Side-chain swaps in a minibinder against a Bacteroides four-helix bundle protein

The starting design was a 94-residue helical minibinder, modelled with its third helix lying against a four-helix bundle protein from Bacteroides.

Target sequence: MAAHSFEDLVVWQKAHQYVITVYIMTKQYPKEEMFGLVNQLRRAAASITANIAEGFVRTGNREKLRFYNISQGSLEETKNFLILSKDLGYISSSVKDDLYAQASVIGKMLNAYCRELSKTI

Starting binder: MTKITKKGEKDSVLILIDAIQKGDKDEKKIKKAVKKAVDKALKKARKKYKKSGTEADRQEIGVLEDLGLMLRGLVIDYVNGDDDIENFLEEMLQ

All structures and binding effects described here were computed, not measured.

Along binder helix 3, Val63, Asp66, Leu69 and Met70 covered a largely hydrophobic surface that included target Leu9, Phe56, Met109, Tyr113 and Leu117. Further along, binder Leu74 rested on target Lys108 and Ala112, while binder Arg72, Asp77 and Asp82 formed salt bridges with target Glu116, Arg115 and Lys108, respectively. From helix 4, Phe88 reached target Val105 and Met109, and Met92 reached target Val10.

Each design below was built from, and compared with, the best one up to that point, which I call the baseline.

1. Predicted affinity for the binder's Asp66 to Phe variant went up sharply. On helix 3, the aspartate had made a salt bridge with target Lys64 and a hydrogen bond to Tyr68, but it had also sat against target Leu9, Phe56 and Tyr113. Phenylalanine gave up the polar bonds and lay against target Leu9, Val11, Tyr68 and Tyr113. Burying a carboxylate among nonpolar groups costs it water, so removing the charge may have mattered more than adding the ring. The gain came even though binder Lys31 and Arg72 lost their salt bridges to target Glu116. This design became the baseline.

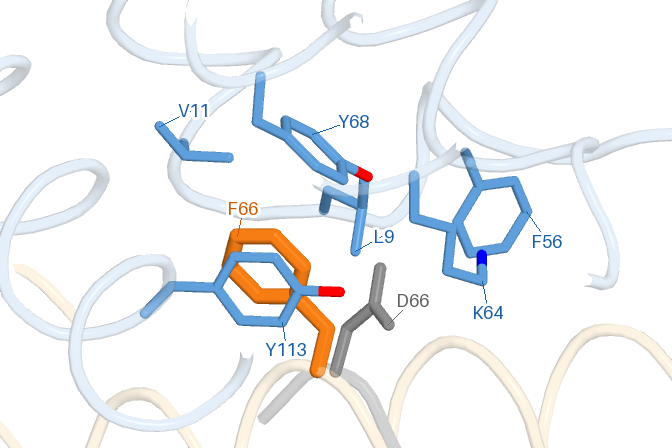
Binder Asp66 to Phe, with the old side chain in gray, the new one in orange, and target Leu9, Val11, Phe56, Lys64, Tyr68 and Tyr113 in blue. In every panel, a dashed line is a polar contact in that particular model; the text goes by what most predictions agree on, which may be fewer bonds.

2. Engineered into the baseline, Glu9 to Leu tightened predicted binding. The glutamate, on binder helix 1, had made no lasting contact, whereas leucine settled against target Val10, a natural partner for an aliphatic side chain. Binder Met1 and Val63 also picked up target Asp8, and binder Thr2 met target His4, although binder Gln59 lost a hydrogen bond to the backbone of target Ser5. The new hydrophobic contact was the likeliest source of the gain, and the swap was carried forward.

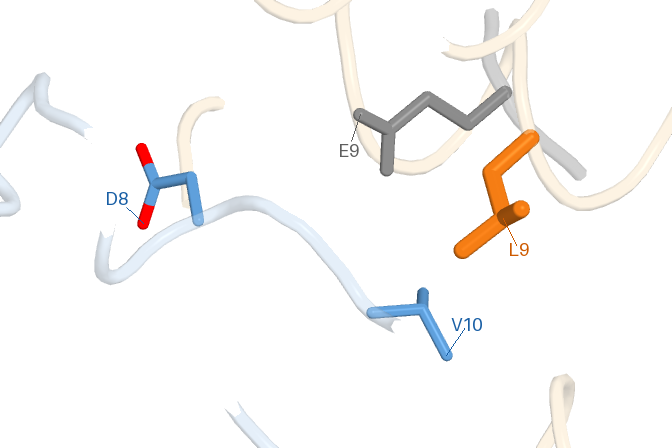
Binder Glu9 to Leu, shown with target Asp8 and Val10.

3. With Leu9 to Gln in place on the binder, modelled binding fell. Glutamine did not hold the leucine's contact with target Val10, and binder Met1 and Thr2 let go of target Asp8 and His4. Since a neutral polar residue also did worse than leucine, the position seemed to reward nonpolar surface, beyond simply being rid of a charge. The baseline kept its leucine.

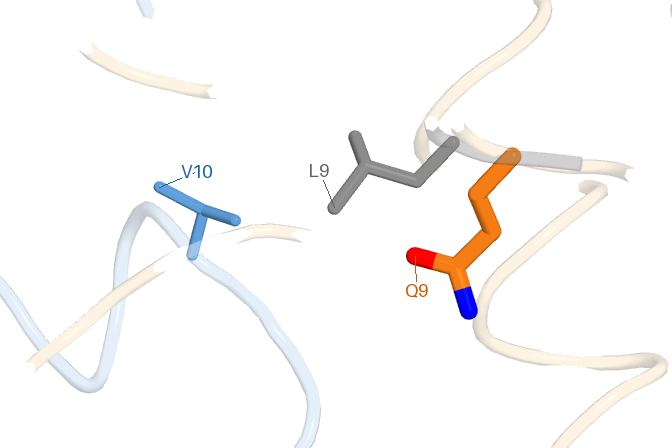
Binder Leu9 to Gln, shown with target Val10.

4. The Glu91 to Arg swap was about neutral for predicted affinity. On binder helix 4, the glutamate had only grazed target Lys14. Arginine made a backbone hydrogen bond with that lysine and leaned on target Val105. Elsewhere, binder Met92 gained target Met109 while binder Ile85 lost target Lys108, so the changes may have offset each other. Glu91 stayed.

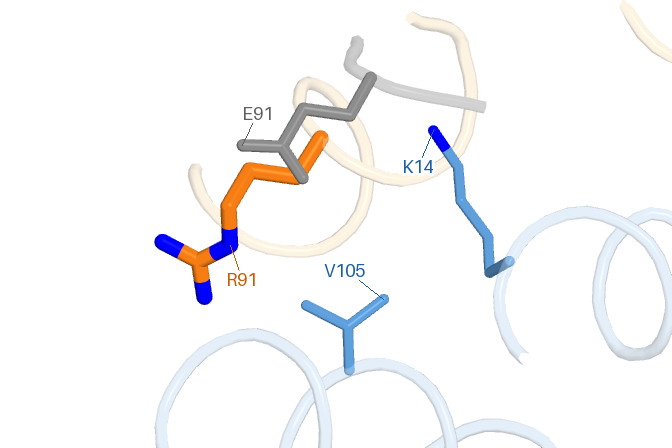
Binder Glu91 to Arg, with target Lys14 and Val105.

5. Phe88 to Val was a gain for computed binding. At this helix 4 position, both side chains touched target Val105, Lys108 and Met109, so the direct contacts did not explain the difference. Around them, binder Met70 gained target Tyr113, binder Asp84 met target Lys108, and binder Glu91 formed a salt bridge with target Lys14, while binder Leu74 and Ile85 came away from Lys108. Possibly the smaller residue let the helices seat more comfortably. Val88 joined the baseline.

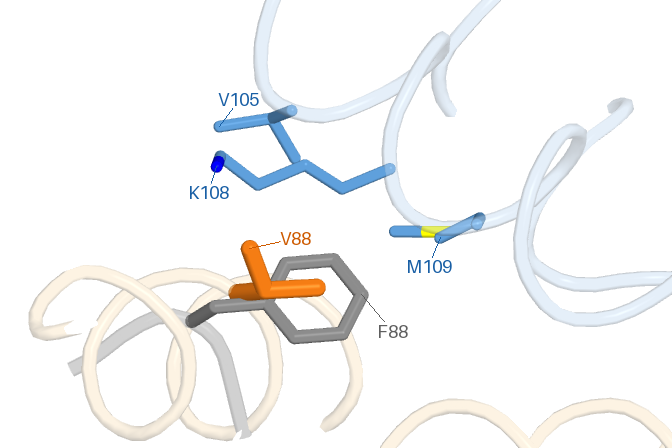
Binder Phe88 to Val, with target Val105, Lys108 and Met109.

6. Given Leu74 to Thr, the binder was expected to bind much as before. Leucine had rested on target Ala112 from helix 3, and the shorter, more polar threonine only brushed it. Full leucine-sized coverage of that alanine was apparently unnecessary. The swap was not kept.

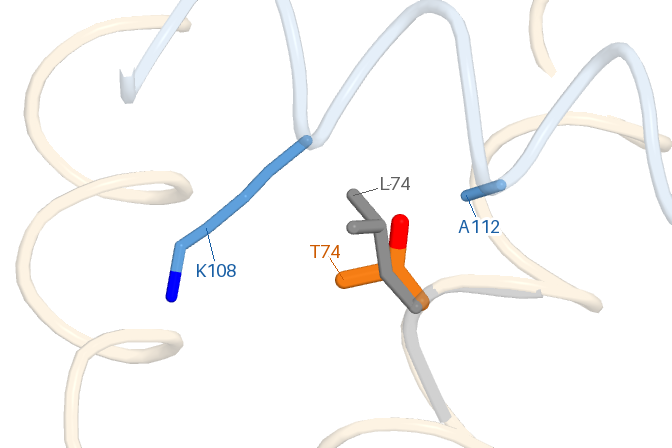
Binder Leu74 to Thr, with target Lys108 and Ala112.

7. Predicted affinity for the Asp84 to Glu variant stayed about the same. Either acid on binder helix 4 lay against target Lys108. The extra methylene preserved the charge and reached no new partner, which fitted the flat result. Asp84 remained.

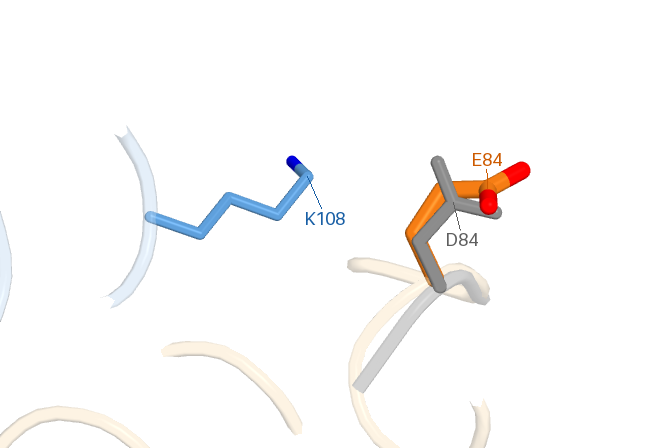
Binder Asp84 to Glu, with target Lys108.

8. Introduced into the baseline, Glu55 to Ser roughly preserved modelled binding. Neither residue at this early helix 3 position engaged the target consistently, so there was probably little for the loss of charge and length to disturb. The baseline was unchanged.

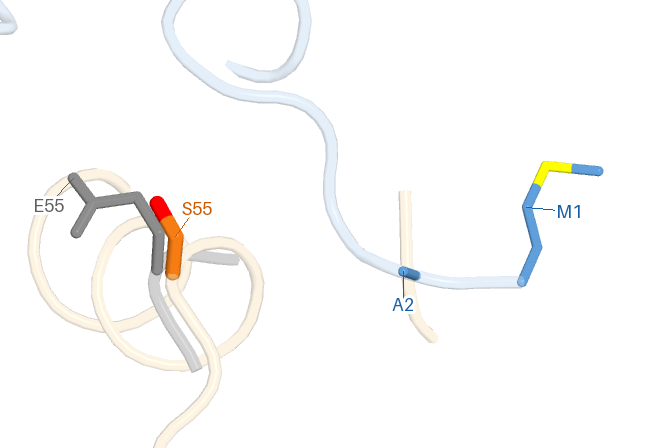
Binder Glu55 to Ser, with target Met1 and Ala2.

9. With Met92 to Val in place, predicted binding stayed about level. Valine on helix 4 still reached the methionine's partners, target Val10 and Met109, suggesting that a smaller hydrophobic group could serve here. Binder Leu9 lost target Val10 and binder Met70 lost target Tyr113 at no clear cost, a caution against resting an explanation on any single contact. Met92 was retained.

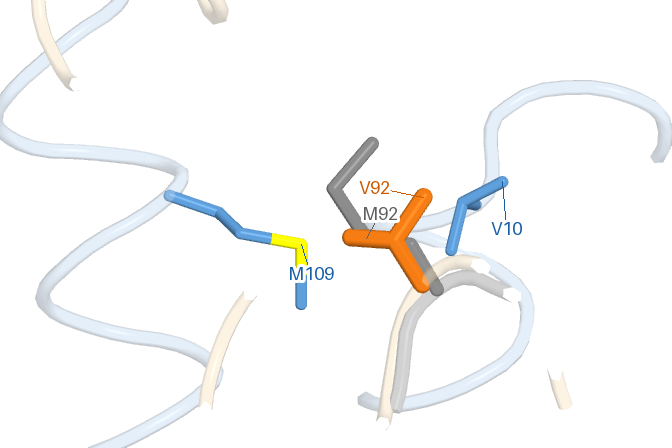
Binder Met92 to Val, with target Val10 and Met109.

10. The Phe66 to Ile swap was essentially neutral for computed affinity. Isoleucine kept target Leu9 and Tyr113 and exchanged target Val11 and Tyr68 for Phe56, while binder Met70 took up the contact with Val11. This hydrophobic patch did not appear to need an aromatic partner. The baseline kept Phe66.

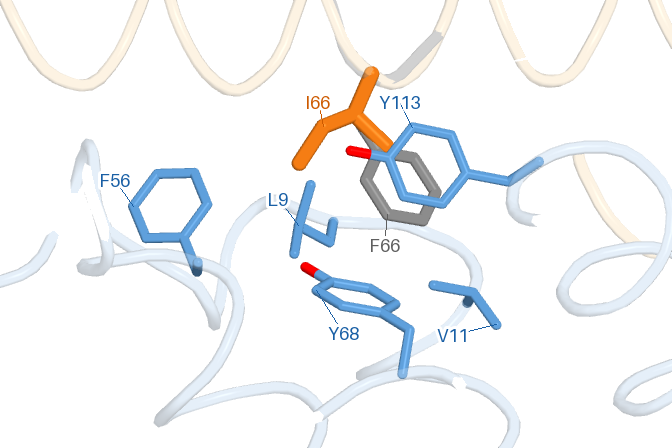
Binder Phe66 to Ile, with target Leu9, Val11, Phe56, Tyr68 and Tyr113.

11. Leu69 to Val was predicted to be binding-neutral. From helix 3, leucine had spanned target Tyr113, Glu116 and Leu117. The shorter valine held on to Tyr113 and Glu116 but fell short of Leu117, so that extra reach presumably contributed little. The swap was set aside.

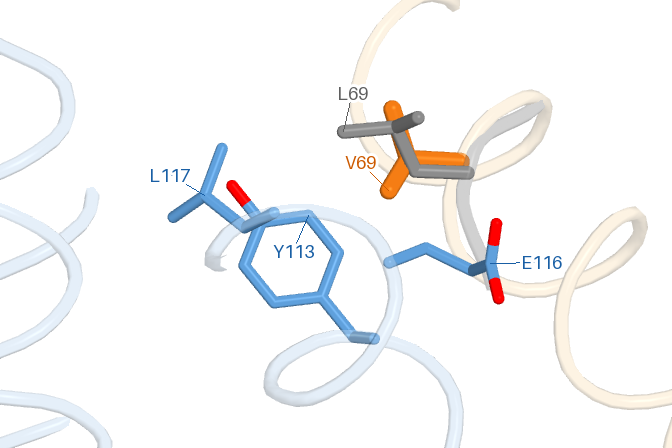
Binder Leu69 to Val, with target Tyr113, Glu116 and Leu117.

12. Given Phe66 to Gly, the binder was predicted to bind about as well as the baseline. The ring's contacts with target Leu9, Val11 and Tyr68 disappeared, leaving only a glancing touch on Tyr113. Phenylalanine, isoleucine and glycine thus fared alike despite very different packing. The reading that fitted them all was that the large gain in design 1 came mainly from removing a poorly placed aspartate. Phe66 stayed in the baseline.

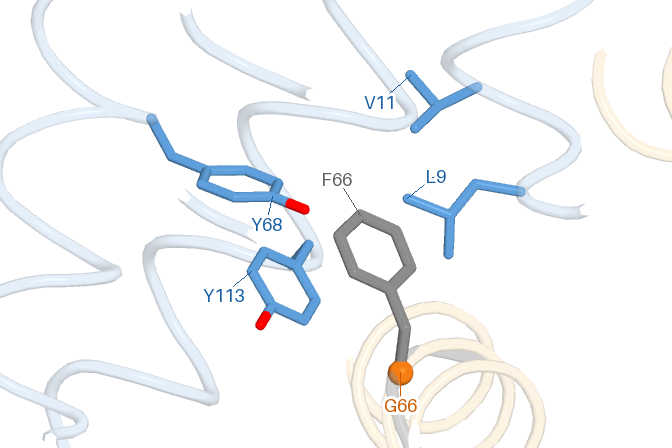
Binder Phe66 to Gly, with target Leu9, Val11, Tyr68 and Tyr113.

13. Predicted affinity for the Arg72 to Phe variant hardly moved. Arginine on helix 3 had both lain along target Glu116 and paired with its charge, and phenylalanine kept only the packing. Salt bridges often yield little net energy because water competes for both partners, which may have been the case here. Arg72 was kept.

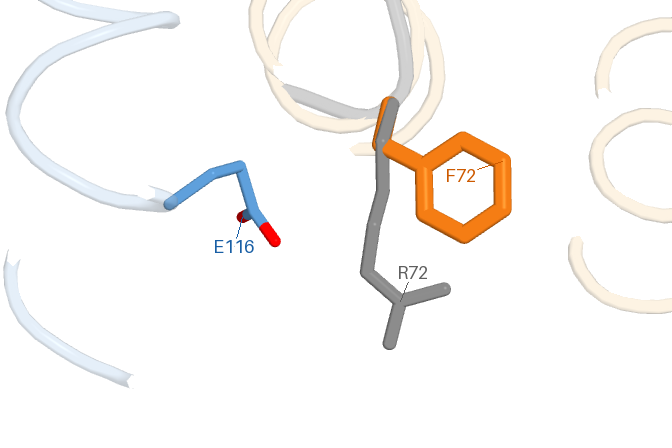
Binder Arg72 to Phe, with target Glu116.

14. Built into the baseline, Met70 to Leu left computed binding much as it was. Methionine on helix 3 had touched target Met109 and Tyr113, while the branched leucine reached only Met109. Keeping a hydrophobic residue of similar size seemed sufficient, and the swap was not carried forward.

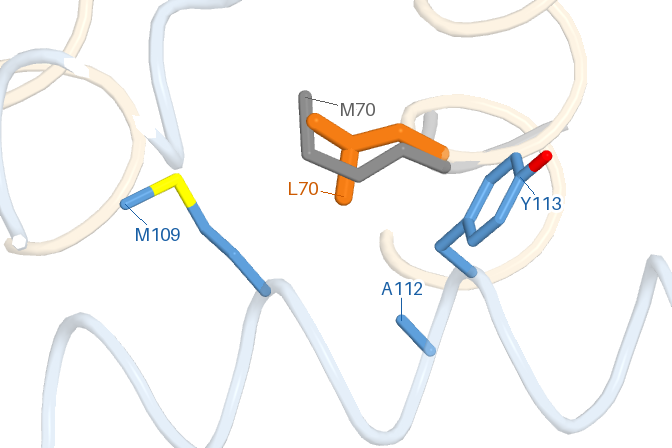
Binder Met70 to Leu, with target Met109, Ala112 and Tyr113.

15. With Glu55 to Asn in place, modelled binding held roughly steady. Like glutamate and serine before it, asparagine found no stable partner on the target, supporting the view that this helix 3 position lay outside the working interface. Glu55 remained.

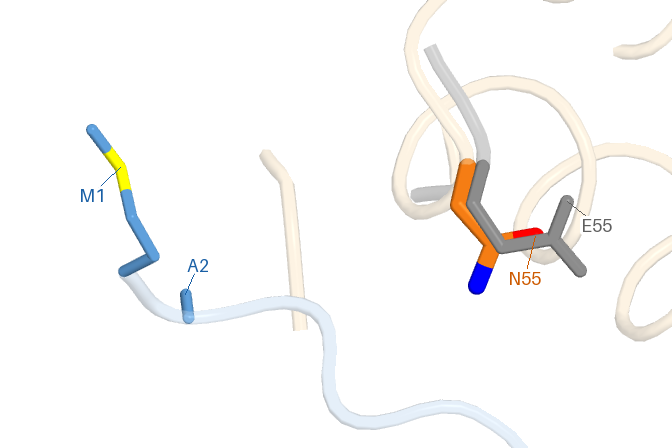
Binder Glu55 to Asn, with target Met1 and Ala2.

16. The Ala56 to Lys swap had little effect on predicted affinity. Alanine on helix 3 had no persistent target contact in this baseline, and lysine merely skimmed target Ser5. A long charged side chain at the rim can stay in water, which probably explained the tolerance. The baseline kept Ala56.

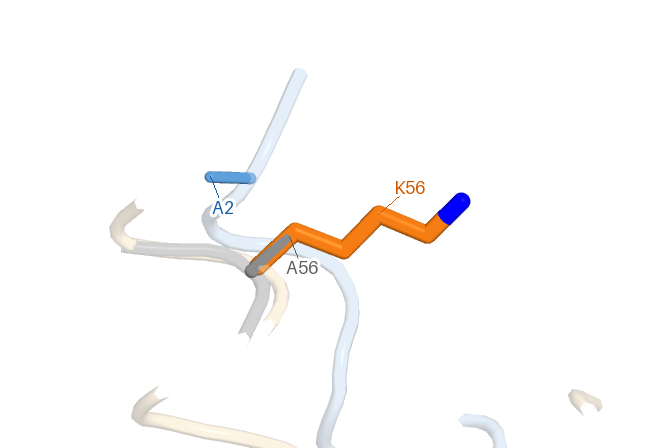
Binder Ala56 to Lys, with target Ala2.

17. Leu74 to Gly was a large loss for predicted binding. Leucine had sat on target Ala112, but the glycine design could not be placed reliably on the target, so its contacts could not be read. Because threonine had been tolerated with only slight contact, lost packing on Ala112 was unlikely to be the whole cause. Glycine removes the side chain entirely and makes a helix more flexible, and beside binder Gly73 it may have destabilized helix 3. Leu74 stayed.

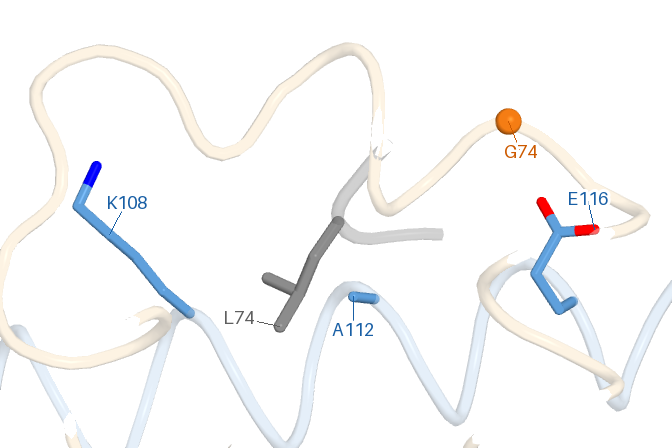
Binder Leu74 to Gly, laid onto the baseline's pose, with target Lys108, Ala112 and Glu116.

The best design overall was design 5, which combined Asp66 to Phe, Glu9 to Leu and Phe88 to Val. It was predicted to bind far better than the start, and its interface was modelled with confidence.

Final binder: MTKITKKGLKDSVLILIDAIQKGDKDEKKIKKAVKKAVDKALKKARKKYKKSGTEADRQEIGVLEFLGLMLRGLVIDYVNGDDDIENVLEEMLQ

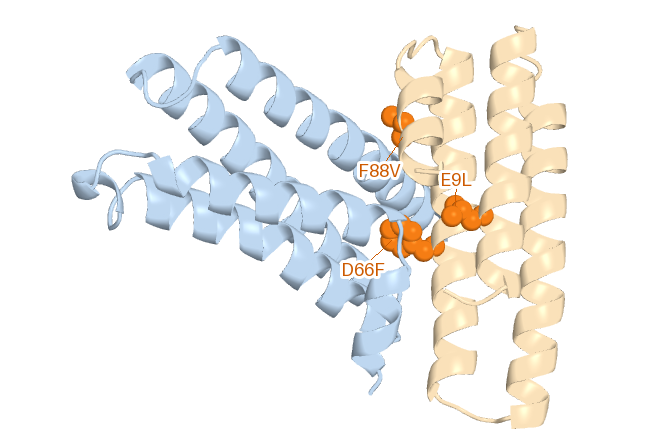
The whole final complex, with the target in pale blue, the binder in pale orange, and side chains that differ from the start as orange spheres.

For this target, the predictions favored a binder whose helix 3 covered the nonpolar surface around target Leu9, Phe56, Met109 and Tyr113, using binder positions 63, 66, 69 and 70. At 66, phenylalanine did far better than aspartate, and isoleucine or glycine served about as well. Positions 69 and 70 each accepted another aliphatic residue. On the flanks, the models preferred leucine at binder position 9, facing target Val10, and valine over phenylalanine at 88, facing target Val105 and Met109. Either methionine or valine suited binder position 92.

Around that core, binder Asp77, Asp82 and Glu91 paired with target Arg115, Lys108 and Lys14, although Asp77 and Asp82 were never varied. Binder positions 55, 56, 72, 84 and 91 were indifferent to the swaps tried, and 74 accepted leucine or threonine. The binder residues that the predictions argued against were aspartate at 66, glutamate or glutamine at 9, phenylalanine at 88, and glycine at 74.